# Nanobody mutations against a bacterial phosphotyrosine protein phosphatase I domain-containing protein

Target sequence: MKKILFVCSQNRLRSPTAEQVVASRPDLEVDSAGTNNEAENPLTSELVRWADVIVVMEKIHRRKVQQRFRSSLNGKRLNCLDIPDDYAFMVLALITPRHARLDRHLPIS

Starting nanobody, numbered sequentially along the chain: QVQLVESGGGLVQAEGSLRLSCLVSGDISNYIWMGWYRQAPGKQREFVARIVDGGITAYADSVRGRFTISKDNSKKTLYLQMGSLQPEDTAVYYCRLRDEYHYWGQGTQVTVSS

In silico complex, binder last:
């Protein structure tokens, strides 16, 4: 069972919404975390090591993960969705069942 | 504010069954999913099962076909029916609720004797 970790800054809007879309996949484990120290579920080395695929929301999140967790990232896929920070757009883009952008970053089951 | 209280753990012989319950207190009108995790001594916490708000379920490979997750919204209760239990299922089982926040219960011990 592949393990997918979604990452944004605060883990309150974008990464939980992506988590919700993927949570309907019965073949995947899913979790989410934030890169900021005050995030609801702060990203840790343990979560990075747990994941098979890390999906960040924006390029800044990818840079933060690479800089902070370089030793934990060995051999892992680190993908960027590049989804805008607009909550209304993010909700529509992520909860639509046929959103091709999210599907490109998920493992083939 | 949400609180989760697990119950139903205990000692059971191999091939036995248990039903875990997780009582949810507080407002759960908008959750993403609920689930069960477990942690054996000396191991990291691992996923067991989840159920999304719409009812779709997922299971870890090690429990698929033996465990069933379900919910009763009127009782605000999440269940894990565990069948064909083996010694490797011995762990503390945690209920988890995911909305804008991450909520965890205190855990209930399940011990499967050979």
């Amino acid at each position: 069972m592949k393990k997918i970790l979604f990452v944004c800054s605060q883990n309150r809007l974008r990464s939980p919404t992506a988590e919700q879309v993927v949570a309907s996949r019965p073949d995947l484990e899913v979790d989410s975390a934030g890169t900021n120290n005050e995030a609801e579920n702060p990203l840790t080395s343990e979560l990075v090591r747990w994941a098979d695929v890390i999906v960040v929301m924006e390029k800044i999140h990818r840079r933060k993960v690479q800089q902070r967790f370089r030793s934990s990232l060995n051999g892992k896929r680190l993908n960027c969705l590049d989804i805008p920070d607009d909550y209304a757009f993010m909700v529509l883009a992520l909860i639509t069942p046929r959103h091709a952008r999210l599907d490109r970053h998920l493992p083939i089951s | 504010q949400v609180q989760l209280v697990e119950s139903g753990g205990g000692l059971v012989q191999a091939e036995g069954s248990l039903r875990l319950s997780c009582l949810v207190s507080g407002d759960i009108s908008n959750y993403i999913w609920m689930g069960w995790y477990r942690q054996a001594p000396g191991k990291q916490r691992e996923f067991v099962a989840r159920i999304v708000d719409g009812g779709i379920t997922a299971y870890a490979d090690s429990v698929r076909g033996r465990f069933t997750i379900s919910k009763d919204n009127s009782k605000k209760t999440l269940y894990l029916q565990m069948g064909s239990l083996q010694p490797e299922d011995t762990a503390v089982y945690y209920c988890r609720l995911r909305d804008e926040y991450h909520y965890w219960g205190q855990g209930t011990q399940v011990t499967v004797s050979s």

All structures and binding effects here are computed estimates, and none has been tested experimentally.

## Step 1: I32→F + V52→T

Q: What do an aromatic ring in CDR1 and a hydroxyl in CDR2 do together?

A: The pair is expected to help and becomes the incumbent, the design to beat. F32 lies against target P16 and Q20, as isoleucine did, and T52 keeps valine's contact with target A23. The broader ring may cover its patch better, but neither mutation can be credited alone.

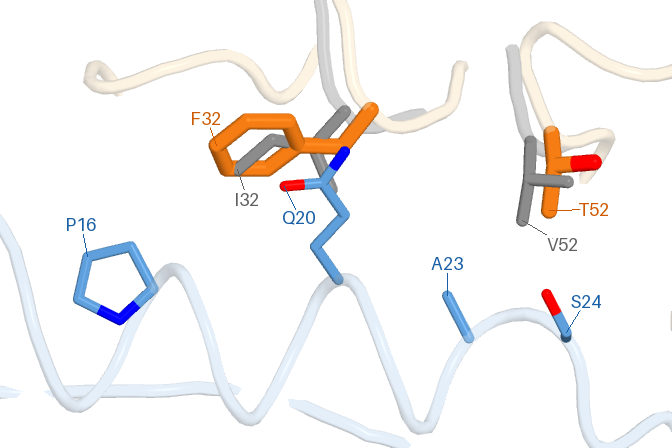
I32→F + V52→T near target P16, Q20 and A23, with old side chains gray, new ones orange and target residues blue. Dashes in these pictures mark polar contacts in a single prediction; the discussion ignores those that don't recur across predictions.

## Step 2: F32→G + R50→K

Q: What if CDR1 loses its ring while a CDR2 arginine becomes lysine?

A: Much weaker binding is predicted, so the incumbent stays. The variant cannot be placed reliably. Glycine has no side chain to cover target P16 and Q20. Lysine keeps the charge but lacks the branched guanidinium group with which R50 hydrogen-bonds to the backbone of target A23, R25 and L28. Either loss could be responsible.

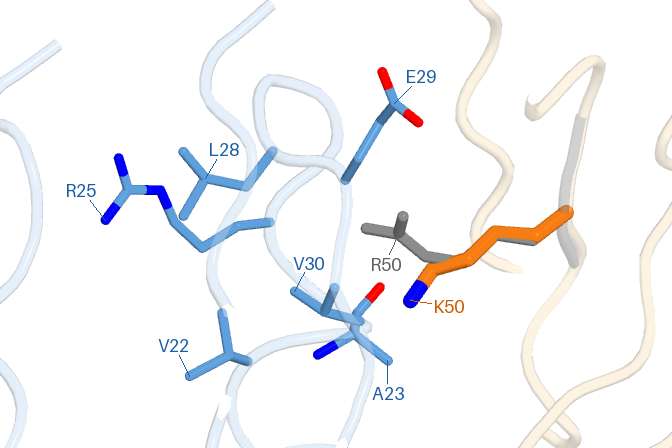
R50→K overlaid on the incumbent's pose, near target A23, R25 and L28.

## Step 3: W33→Y

Q: How does a smaller aromatic residue fare at this CDR1 position?

A: Tyrosine is predicted to bind more tightly and is carried forward. Like tryptophan, it hydrogen-bonds to target E19 and rests against E19 and A23. The nanobody's R98 now also nestles against that glutamate, suggesting that the smaller ring leaves it room.

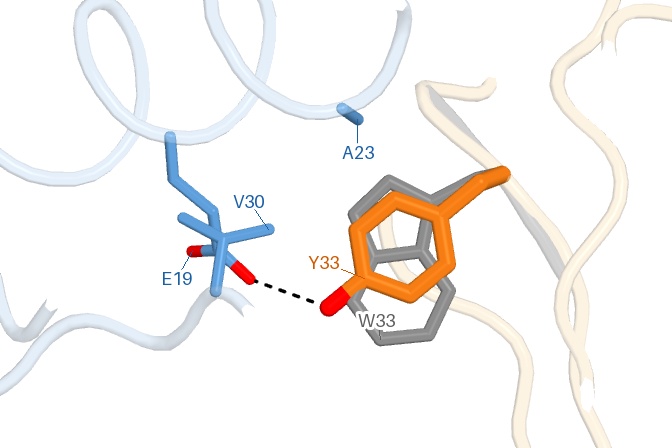
W33→Y beside target E19, A23 and V30.

## Step 4: T52→W

Q: What happens with tryptophan at CDR2 position 52?

A: It is expected to hurt badly and is dropped. T52 sits against A23 on a target helix, whereas the variant finds no dependable binding position. The large indole probably cannot fit there.

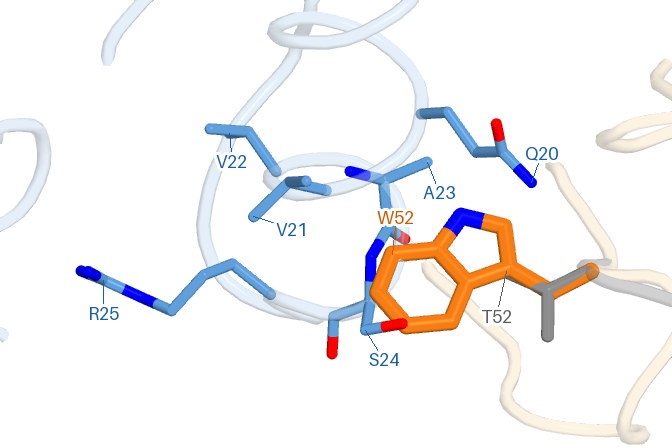
T52→W overlaid on the incumbent's pose, near target Q20, A23 and S24.

## Step 5: T52→K

Q: And with a flexible, charged side chain there?

A: This variant is also predicted to bind far more weakly, and T52 stays. Its placement is uncertain. Lysine brings length and charge to a spot facing the methyl group of target A23, which seems to suit compact residues such as valine and threonine.

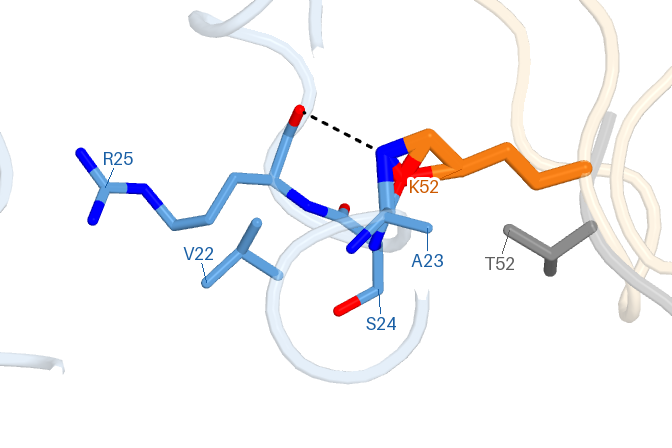
T52→K near target A23, S24 and R25.

## Step 6: R98→Y

Q: What does tyrosine do in place of this CDR3 arginine?

A: Predicted binding weakens sharply, so arginine remains. R98 forms a salt bridge with target E19 and a hydrogen bond to target S32. Tyrosine cannot supply the positive charge, which may explain why no convincing complex emerges.

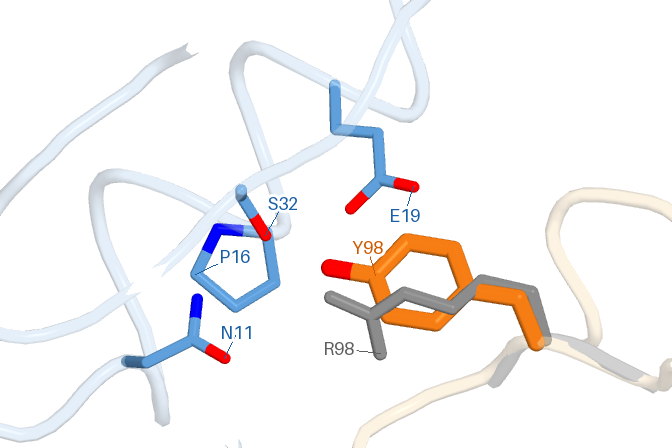
R98→Y overlaid on the incumbent's pose, near target E19 and S32.

## Step 7: E100→W

Q: What follows from trading a CDR3 acid for a large aromatic residue?

A: The mutation is expected to help and joins the incumbent. E100 forms a salt bridge with target R12 in the starting model, but by this step it only grazes target N11 and E40. W100 settles against target L13 and P16, apparently replacing a little-used charge with useful hydrophobic contact.

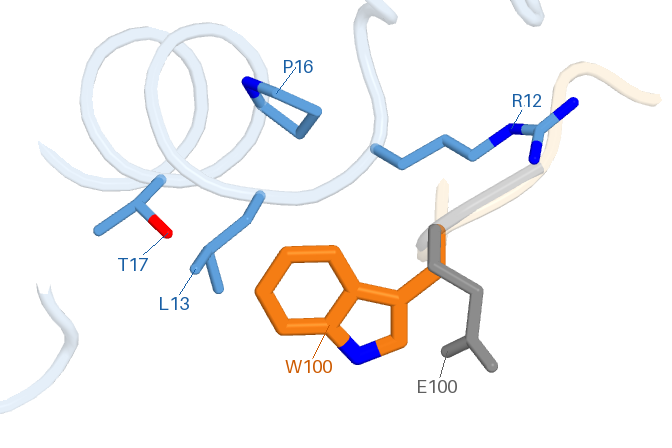
E100→W beside target R12, L13, P16 and T17.

## Step 8: I56→V

Q: What is the effect of trimming a carbon from this CDR2 side chain?

A: Predicted binding is essentially unchanged, and the incumbent keeps I56. Both residues touch target S24, so the extra carbon seems to contribute little.

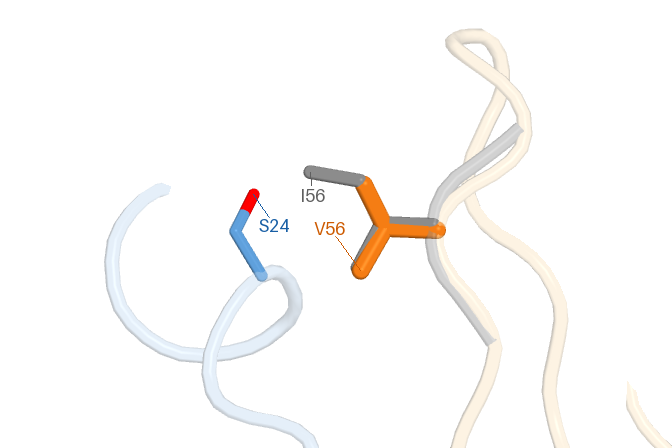
I56→V beside target S24.

## Step 9: F32→S

Q: How does a small polar residue fare at CDR1 position 32?

A: The variant is predicted to bind much more weakly and is set aside. Serine still meets target Q20 but no longer reaches target P16. Losing the aromatic cover over that nonpolar proline ring is the likely cost.

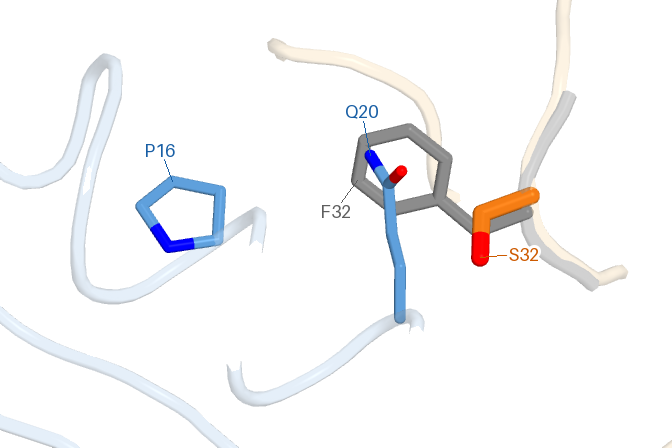
F32→S near target P16 and Q20.

## Step 10: A58→M

Q: What does a longer hydrophobic side chain do at this CDR2 position?

A: Methionine is expected to hurt greatly, so alanine stays. A58 lies against P26 in a target loop, and the variant has no trustworthy docked position. There may be room for little more than a methyl group.

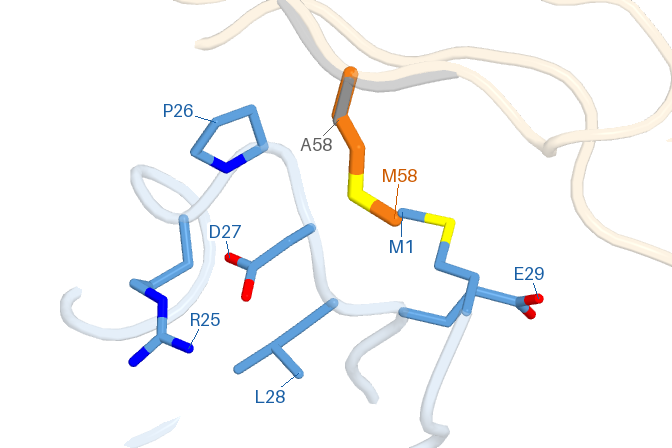
A58→M overlaid on the incumbent's pose, near target M1, R25 and P26.

## Step 11: F32→Q

Q: What about glutamine at CDR1 position 32?

A: Far weaker binding is predicted, and F32 is retained. Although longer than serine, glutamine likewise keeps target Q20 and loses target P16. Length alone does not appear to replace a hydrophobic surface.

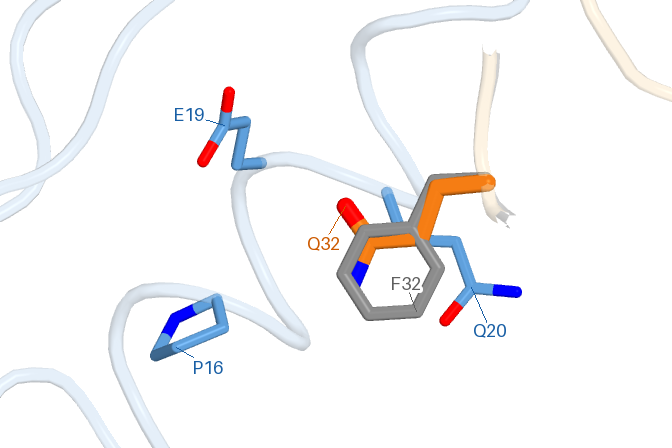
F32→Q near target P16, E19 and Q20.

## Step 12: R98→T

Q: How does a short hydroxyl-bearing residue do at CDR3 position 98?

A: Threonine is expected to hurt severely and is rejected. The model cannot settle on a complex. With both a large and a small neutral replacement faring poorly, arginine's charge and reach toward target E19 and S32 look important.

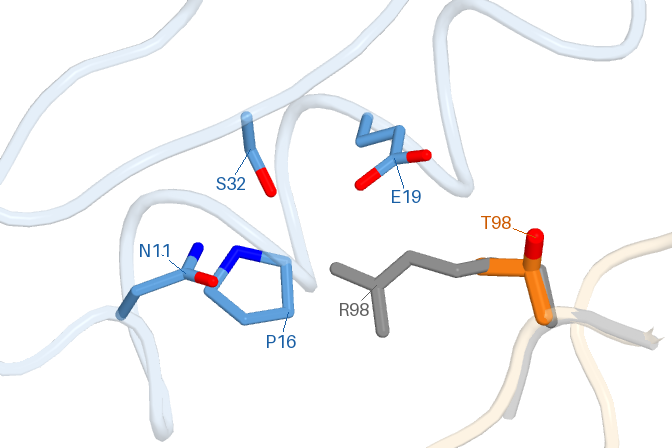
R98→T overlaid on the incumbent's pose, near target E19 and S32.

## Step 13: F32→K

Q: What does lysine do at CDR1 position 32?

A: It is predicted to bind much more weakly, leaving the incumbent in place. Again the contact with target Q20 survives and that with P16 disappears. Of the residues tried here, only the hydrophobic isoleucine and phenylalanine are modeled against the proline.

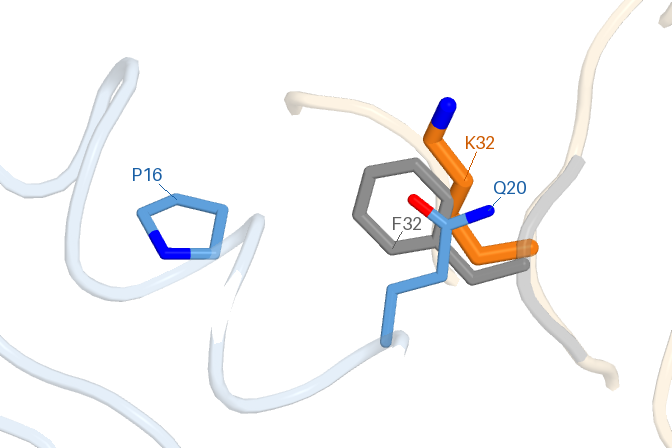
F32→K near target P16 and Q20.

## Step 14: R50→E + T52→S

Q: What comes of reversing one CDR2 charge and shrinking a nearby residue?

A: Together they are expected to hurt heavily, and neither is kept. No reliable binding arrangement is found. Glutamate cannot donate R50's hydrogen bonds to the backbone of target A23, R25 and L28, while serine lacks a methyl group that may help T52 meet target A23. Their effects cannot be separated.

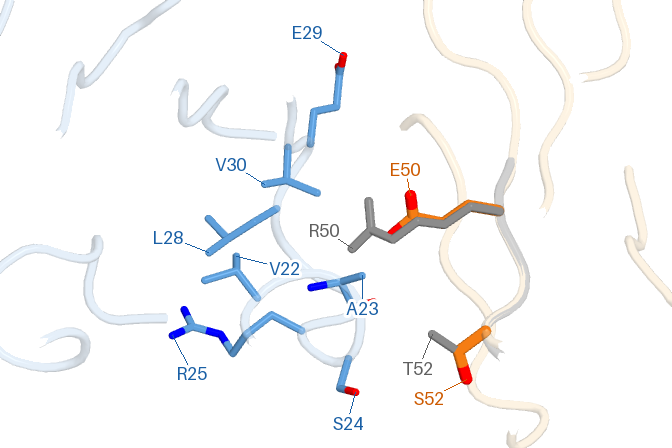
R50→E + T52→S overlaid on the incumbent's pose, near target A23, R25 and L28.

## Step 15: R96→I

Q: What happens when this CDR3 arginine becomes hydrophobic?

A: Predicted binding is far weaker, so R96 stays. Arginine forms a salt bridge with D31 on a target strand. Isoleucine cannot pair with that acid, a plausible reason why the variant's placement becomes uncertain.

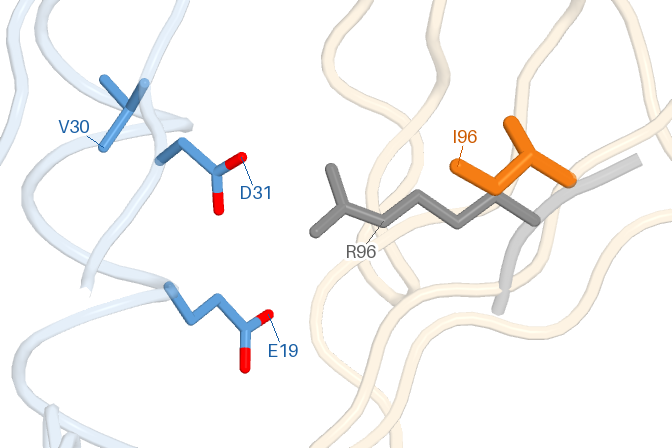
R96→I near target E19, V30 and D31.

## Step 16: A58→R + Y59→H

Q: How do these adjacent CDR2 substitutions fare?

A: The pair is expected to hurt a great deal and is discarded. It yields no credible complex. In the incumbent, A58 rests against target P26, while Y59 only brushes target M1 and P26. Crowding by arginine would fit the methionine result, though histidine may also contribute.

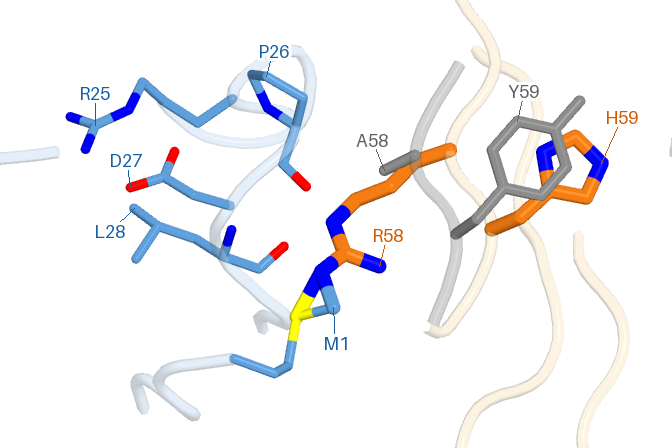
A58→R + Y59→H overlaid on the incumbent's pose, near target M1, R25 and P26.

## The resulting design

The best design carries I32→F + W33→Y + V52→T + E100→W. It is predicted to bind far more tightly than the starting nanobody, with a confidently modeled interface.

Final sequence: QVQLVESGGGLVQAEGSLRLSCLVSGDISNYFYMGWYRQAPGKQREFVARITDGGITAYADSVRGRFTISKDNSKKTLYLQMGSLQPEDTAVYYCRLRDWYHYWGQGTQVTVSS

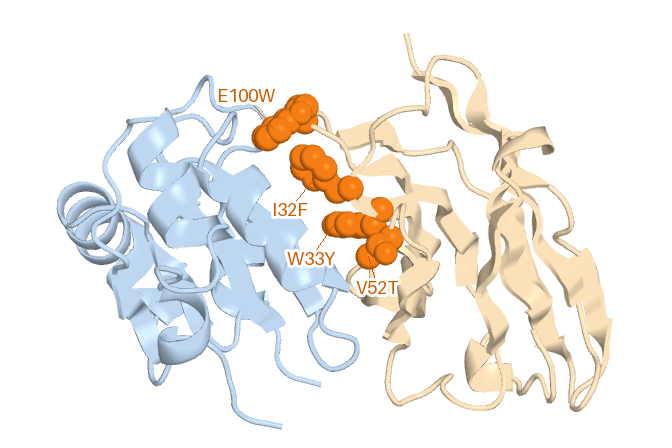
The final complex, with the target pale blue, the nanobody pale orange and side chains that differ from the start as orange spheres.

## What this target wants from a binder

The predictions favor hydrophobic cover around target P16, supplied by nanobody F32 and W100, with the tryptophan also reaching target L13. At position 33, they prefer tyrosine to tryptophan beside target E19.

They also favor arginines at 96 and 98, paired with target D31 and E19. Nanobody R50 appears to anchor the target backbone at A23, R25 and L28, although it is only ever mutated alongside another residue.

Compact side chains suit position 52, facing target A23, and position 58, facing target P26. Position 56 accepts isoleucine or valine.

The models argue against polar or charged residues at 32, long or bulky ones at 52 and 58, and neutral replacements for the arginines that pair with the target's acids.